Scientist: The target is a bacterial response regulatory domain-containing protein, and the binder is a nanobody.

Target: MNNLKETTVKNILIIEDNENMLRMMSDLLGRAGYSILTATDGVQGLKKFKTHTPDLVITDIIMPDKEGLEVIMELNKQQPRPKVIAVSGGGILEPQTYLSLAKKLGADNTLAKPFRPAELLSLVKQLLA

Starting nanobody: DVQLVESGGGVVQPGGSLRLSCVASGYTGIPLLAGWYRQAPGKEREKVAHITEDGITDYADSAKGRFTISRDESKNTVYLQMNSLRPEDTAAYYCRALYLELMEAYWGQGTLVTVSS

Predicted starting complex, target first:
């Protein structure tokens, strides 16, 4: 009996302070069959990472308390190291600059806002394949 | 042991200028990202300006056109030139630097800027 749904479910932590964006990403990826954890800031995100050890972290770079670049830097120190997608947009003048920094700090992929839901899903499938 | 020390704050009249300095000690590498943040009483800390290792700068809308971030690598110092100061610029100003080789970010202790007549 071969049932692909019996394979290990991948866990994704989404760190995003915008509630509508967080819901959209959570609904999208949950319907795609991933197990979703959410956090609204970097402090909450890192706490949940340590207790749940997700396979992938999707984090906004610009957040009020703990910036996403610092989150990426701390995730890169973890064992095991999760896959990381850095997301940037929304009022930032040079989002490509910050996404480049995220890559240098260890993000596996980057995604500029606004993005299509299909773009995010494609990156997630590629990283978790 | 990296330390960031800010200086150059003070009291200035509206329309005046100040130059803030942030001197790094304990490491001589160029930060991957350095910048200035500010916090007015009762407000959250906010970005003012950033400068990357490669010299690319970015400014908050409130600072653009009035403030200039720059770096002097020989002095291990990041500057914020603040022109055309307004009362709403009154805040504690903090330097921050993120070092790729150390995989660490550091804050300074802050310097006060007060804009009032």
């Amino acid at each position: 009996m071969n049932n692909l749904k019996e394979t290990t479910v991948k866990n994704i932590l989404i760190i995003e302070d915008n509630e509508n964006m967080l819901r959209m990403m959570s609904d999208l990826l949950g319907r795609a069959g991933y197990s979703i954890l959410t956090a609204t800031d970097g402090v909450q995100g890192l706490k949940k990472f340590k207790t749940h050890t997700p396979d992938l972290v999707i984090t906004d770079i610009i957040m009020p308390d703990k910036e996403g670049l610092e989150v990426i830097m701390e995730l890169n120190k973890q064992q095991p190291r999760p896959k990381v997608i850095a997301v940037s947009g929304g009022g930032i003048l040079e989002p490509q600059t910050y996404l480049s920094l995220a890559k240098k700090l260890g993000a596996d992929n980057t995604l500029a806002k606004p993005f299509r839901p299909a773009e995010l899903l494609s990156l997630v499938k590629q990283l978790l394949a | 042991d990296v330390q960031l020390v800010e200086s150059g704050g003070g009291v200035v009249q509206p329309g005046g200028s100040l130059r803030l300095s942030c001197v790094a000690s304990g490491y001589t590498g160029i930060p991957l990202l350095a910048g200035w943040y500010r916090q007015a009483p009762g407000k959250e800390r906010e970005k003012v300006a950033h400068i990357t290792e490669d010299g690319i700068t970015d400014y908050a809308d409130s600072a653009k056109g009035r403030f200039t971030i720059s770096r002097d690598e020989s002095k291990n110092t990041v500057y914020l030139q603040m022109n055309s100061l307004r009362p709403e610029d009154t805040a504690a100003y903090y330097c921050r630097a993120l070092y790729l080789e150390l995989m660490e970010a550091y804050w300074g202790q802050g310097t006060l800027v007060t804009v009032s007549s």

Where is the site?

Colleague: Numbering each chain sequentially, it spans target helix residues from Leu69 to Lys77 and Thr97 to Leu105, plus loop residues including Glu67, Ile92 and Leu93. None of these nanobodies has been made or assayed, so structures and binding outcomes are all computed.

Scientist: The template is our best design so far. The first trial substitutes L32W and D58E in the nanobody. Leu32 rests against target Leu101, Lys104 and Leu105; Asp58 hydrogen-bonds to target Tyr98.

Colleague: The pair is predicted to be strongly deleterious. No reliable pose emerges; perhaps tryptophan is too bulky there.

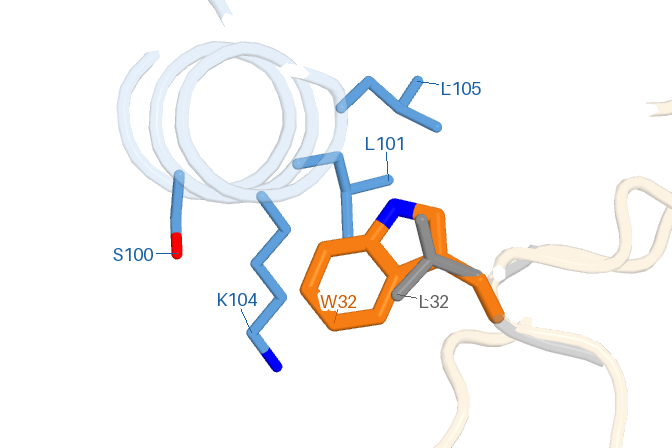
L32W overlaid on the earlier pose near target Leu101, Lys104 and Leu105, with old side chains gray, new orange and target blue. In every panel, a dashed line is a polar contact in that particular model; the text goes by what most predictions agree on, which may be fewer bonds.

Scientist: What about A34S with L98I? Ala34 has no stable contact; Leu98, in CDR3, meets target Met73 and Leu105.

Colleague: They are predicted to be neutral, so the template stays. Ser34 makes no lasting contact, and Ile98 retains only Leu105.

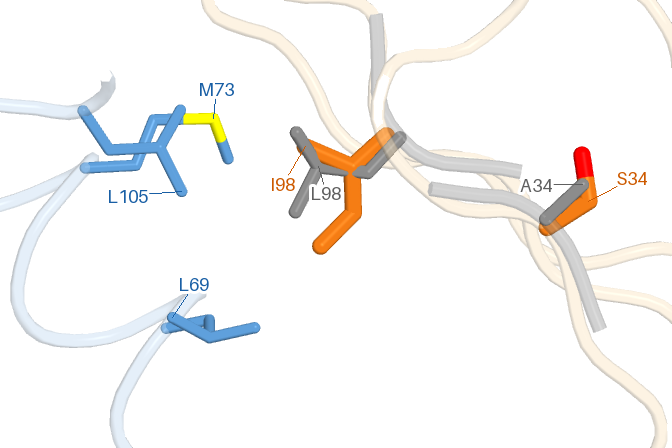
L98I and A34S, with target Leu69, Met73 and Leu105.

Scientist: And H50L with M103Q? His50, in CDR2, hydrogen-bonds to target Tyr98. Met103 lies against target Met73, Asn76 and Leu105, its backbone bonding to Lys77.

Colleague: This is predicted to bind better and becomes the template. Leu50 contacts target Ile92 and Leu93, plausibly suiting that greasy loop, while Gln103 hydrogen-bonds to Asn76. Nanobody Lys47 gains a salt bridge to target Glu67, and Asp58 trades target Tyr98 for Ile92.

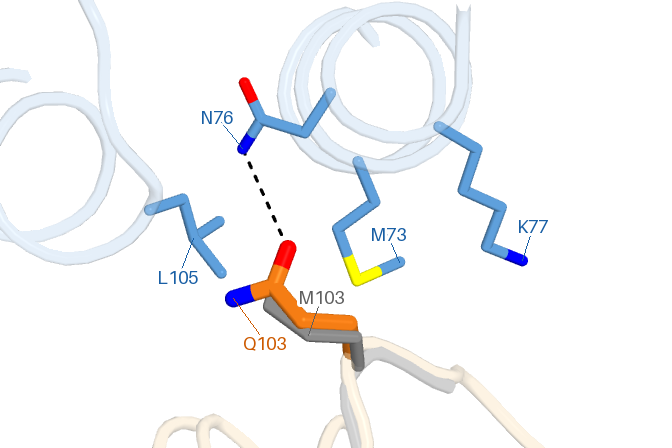
M103Q, with target Met73, Asn76, Lys77 and Leu105.

Scientist: Next come L32Y, D54Y and L98Q. Leu32 and Leu98 share target Leu105; Asp54 grazes target Lys104.

Colleague: Predicted binding is far worse, with no dependable pose. Added bulk or polarity against the hydrophobic patch could be responsible.

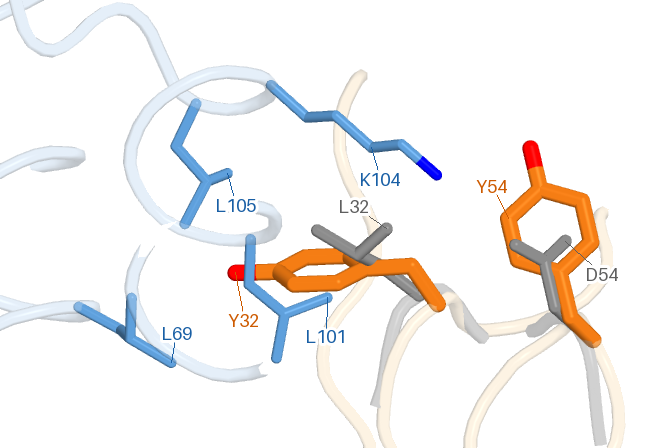
L32Y and D54Y overlaid on the earlier pose, near target Leu101, Lys104 and Leu105.

Scientist: Suppose we combine D54E and L98I, with Asp54 skimming target Lys104 and Leu98 touching Met73 and Leu105?

Colleague: That is predicted to be beneficial, and both are carried forward. Glu54 forms a salt bridge with Lys104, probably through its longer reach, and Ile98 adds target Leu69.

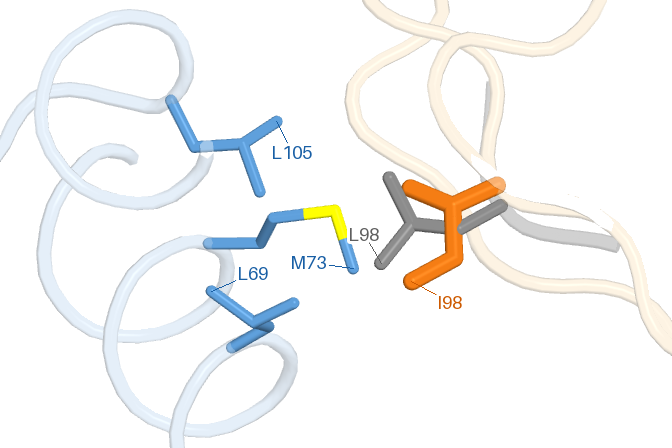
L98I, with target Leu69, Met73 and Leu105.

Scientist: How about L33I, D58E and L100V? Their current target partners are, respectively, Leu101, Ile92, and Lys104 with Leu105.

Colleague: The set is predicted to be deleterious. Ile33 keeps Leu101, Glu58 adds target Leu93, and Val100 loosens its contacts. A longer acid against the hydrophobic loop may be unfavorable.

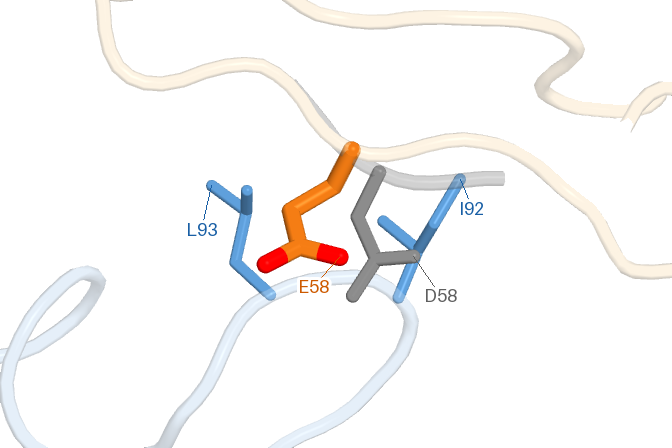
D58E, with target Ile92 and Leu93.

Scientist: Then L50H and T57I? Leu50 sits against target Ile92 and Leu93, and Thr57 brushes Leu93.

Colleague: This variant is predicted to bind worse. His50 only grazes target Tyr98, and Ile57 has no stable partner. The loop seems to prefer leucine's nonpolar surface.

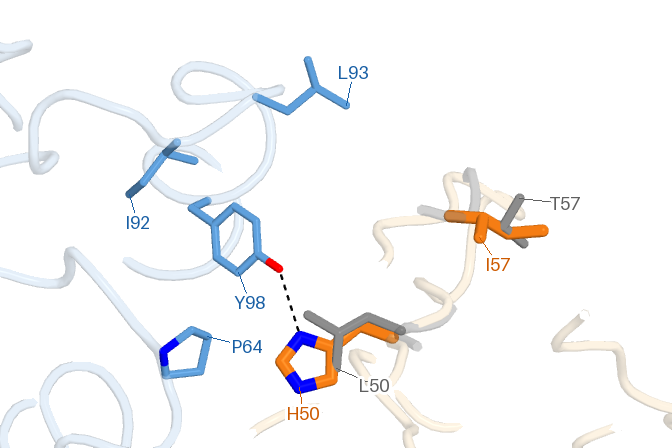
L50H and T57I, with target Ile92, Leu93 and Tyr98.

Scientist: Consider L100A and Q103M. Leu100 covers target Lys104 and Leu105; Gln103 hydrogen-bonds to target Asn76 and, through its backbone, Lys77.

Colleague: Together they are predicted to be deleterious. Ala100 scarcely reaches Leu105. Met103 regains its original packing but loses the Asn76 hydrogen bond, which may matter more.

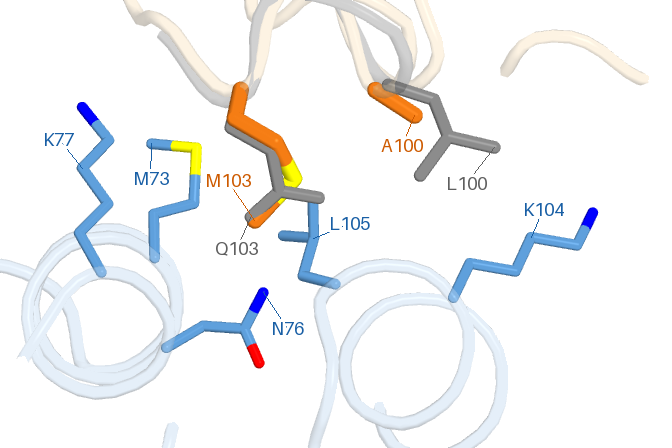
Q103M and L100A, with target Met73, Asn76, Lys104 and Leu105.

Scientist: What of L32V, Y59W and R96K? Leu32 contacts target Leu101 and Leu105, Tyr59 skims Ile92, and Arg96 bridges Glu67 and Glu70.

Colleague: Predicted binding is worse. Val32 and Trp59 make only glancing contacts, and Lys96 bridges Glu70 alone. Arginine's broad charged group probably spans both acids better.

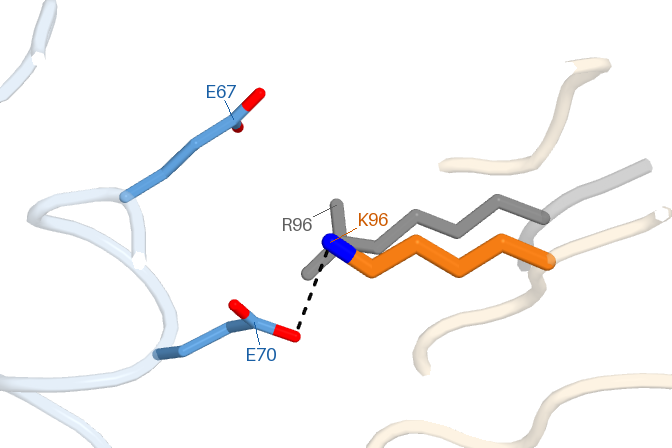
R96K, with target Glu67 and Glu70.

Scientist: And L32I with L100M? Both leucines touch target Leu105, with Leu32 also on Leu101 and Leu100 on Lys104.

Colleague: These are predicted to be deleterious. Both replacements keep those partners, though nanobody Ile98 loses Leu105. The contacts offer no clear explanation.

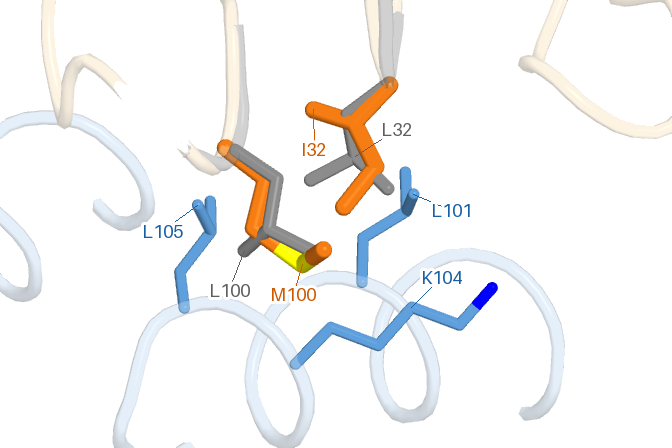
L32I and L100M, with target Leu101, Lys104 and Leu105.

Scientist: Another trial has L33N, Y59L and E104D. Leu33 meets target Leu101, Tyr59 brushes Ile92, and Glu104 pairs with Lys77.

Colleague: It is predicted to bind far worse, and the pose is uncertain. Polar asparagine facing Leu101 is one possible cause.

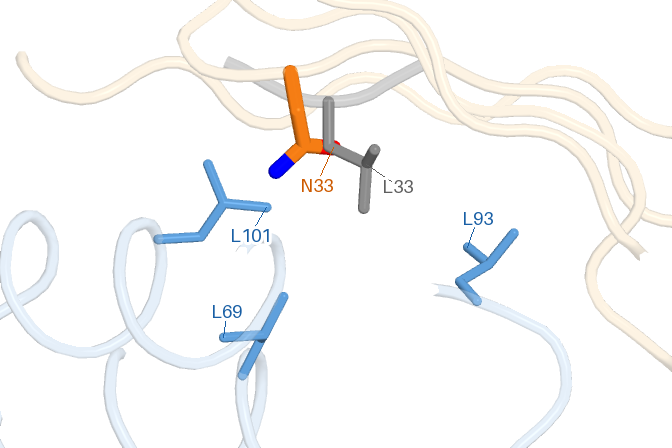
L33N, with target Leu69, Leu93 and Leu101.

Scientist: What happens with E53D, D58G and E101A? Glu53 and Glu101 lack stable contacts; Asp58 lies against target Ile92.

Colleague: They are predicted to be beneficial, giving a new template. Asp53 forms a salt bridge with target Lys104, Gly58 skims the loop, and Ala101 stays unengaged. Nanobody Thr52 and Ile56 settle onto target Leu101 and Thr97. Both the new bridge and removing an acid beside Ile92 could help.

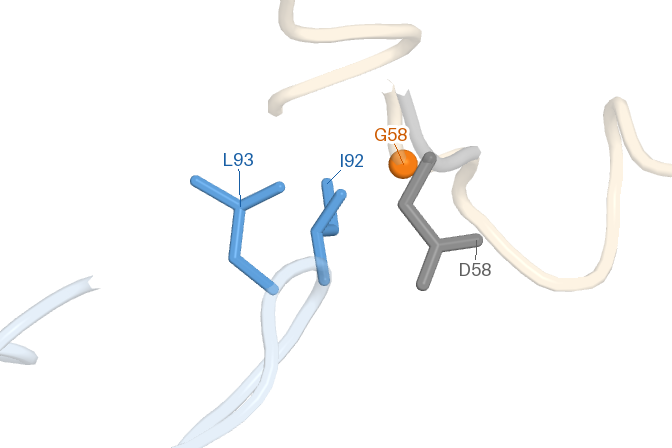
D58G, with target Ile92 and Leu93.

Scientist: Now G58M and R96G. Gly58 lightly touches target Ile92 and Leu93, while Arg96 bridges Glu67 and Glu70.

Colleague: The effect is predicted to be strongly deleterious. Met58 nestles against the loop, but Gly96 contacts nothing steadily. Losing both bridges likely outweighs the added packing.

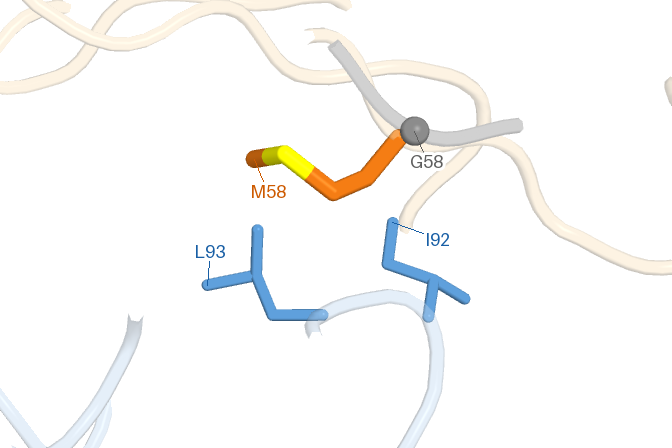
G58M, with target Ile92 and Leu93.

Scientist: How do L100S and E104D fare? Leu100 rests on target Lys104 and Leu105; Glu104 has a salt bridge to Lys77.

Colleague: The pair is predicted to be neutral, leaving the template unchanged. Both new residues make only faint contact. Nanobody Ile98 regains Leu105, and Gln103 gains backbone-mediated bonds to target Lys77 and Leu105, perhaps compensating.

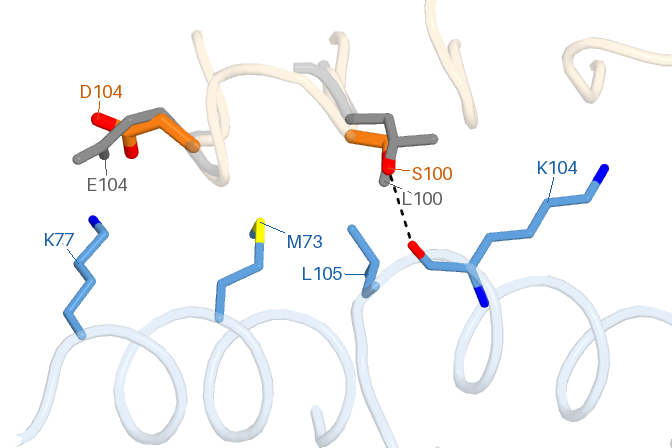
L100S and E104D, with target Lys77, Lys104 and Leu105.

Scientist: And L50H with I98L? Leu50 contacts target Ile92 and Leu93; Ile98 contacts Leu69 and Met73.

Colleague: Restoring those starting residues is predicted to be deleterious. His50 keeps both partners, and Leu98 swaps Leu69 for target Leu105. Nanobody Arg96 loses target Glu67 and Lys47 loses Ile92, so the cost may be indirect.

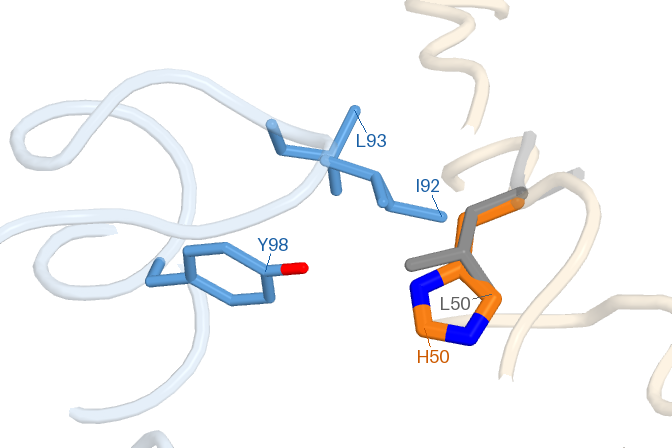
L50H, with target Ile92, Leu93 and Tyr98.

Scientist: What about T52Q and I56G? Thr52 leans on target Leu101, and Ile56 on Thr97.

Colleague: This design is predicted to bind worse. Gln52 just brushes Thr97 and Gly56 loses contact, probably weakening CDR2's hold on that helix.

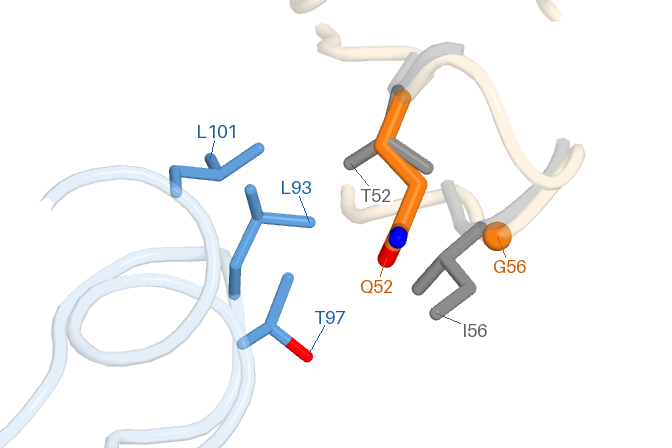
T52Q and I56G, with target Thr97 and Leu101.

Scientist: Take D53L, G58S and R96Y. Asp53 pairs with target Lys104, Gly58 skims Ile92 and Leu93, and Arg96 bridges Glu67 and Glu70.

Colleague: Predicted binding is far worse. Leu53 disengages, Ser58 hydrogen-bonds to Ile92's backbone, and Tyr96 to Glu70. These neutral bonds apparently cannot replace the salt bridges.

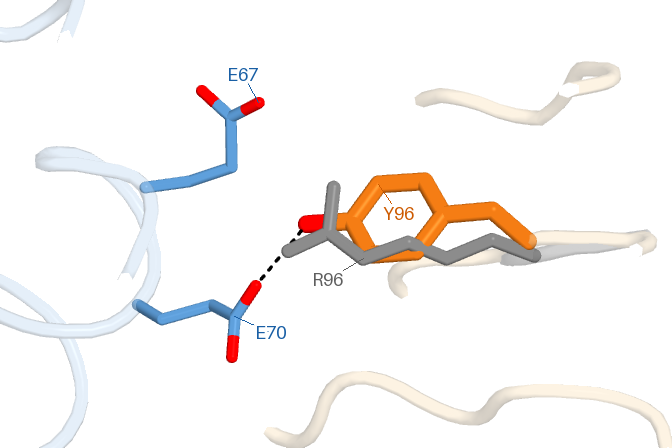
R96Y, with target Glu67 and Glu70.

Scientist: And L32Y with L33R? Both CDR1 leucines touch target Leu101, and Leu32 also reaches Lys104 and Leu105.

Colleague: They are predicted to be strongly deleterious. Tyr32 loses Leu105, and Arg33 leaves Leu101 for a salt bridge with target Glu67. Nanobody Thr52, Asp53 and Ile56 lose their partners too, suggesting the leucines help seat CDR2.

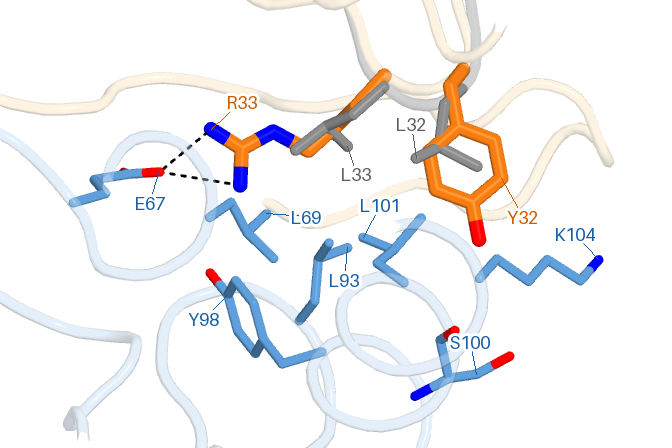
L32Y and L33R, with target Glu67, Leu101 and Lys104.

Scientist: Which design is best overall?

Colleague: The template carrying H50L, E53D, D54E, D58G, L98I, E101A and M103Q. It is predicted to bind far better than the start, with a confidently modelled interface.

Final nanobody: DVQLVESGGGVVQPGGSLRLSCVASGYTGIPLLAGWYRQAPGKEREKVALITDEGITGYADSAKGRFTISRDESKNTVYLQMNSLRPEDTAAYYCRAIYLALQEAYWGQGTLVTVSS

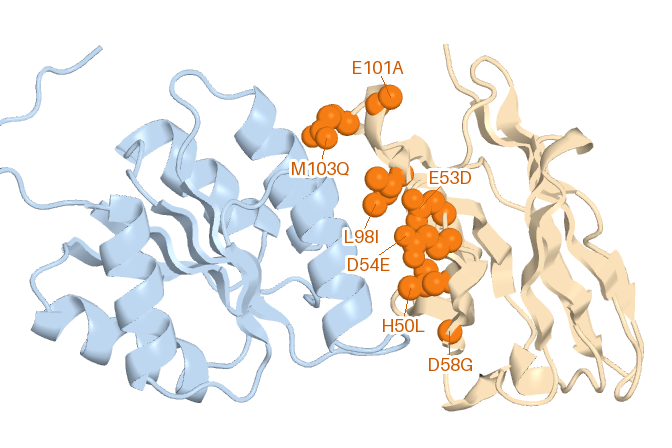
The final complex, with the target pale blue, the nanobody pale orange and substituted side chains as orange spheres.

Scientist: So what does this target want?

Colleague: The predictions favor hydrophobic packing bordered by matched charges, though substitutions came in groups, so individual credit is inferred. Nanobody Leu32 and Leu33 suit the patch around target Leu101, Leu50 suits target Ile92 and Leu93, and Ile98 suits target Leu69 and Met73. Nanobody Thr52 and Ile56 add packing along the helix.

Among polar contacts, they favor Arg96 facing target Glu67 and Glu70, Lys47 facing Glu67, acids at 53 and 54 facing target Lys104, and Gln103 facing target Asn76. Nanobody positions 100 and 104 appear more tolerant, at least when changed together. They disfavor aromatics at 32, polar or charged residues at 33, glutamate at 58, and giving up the arginine at 96.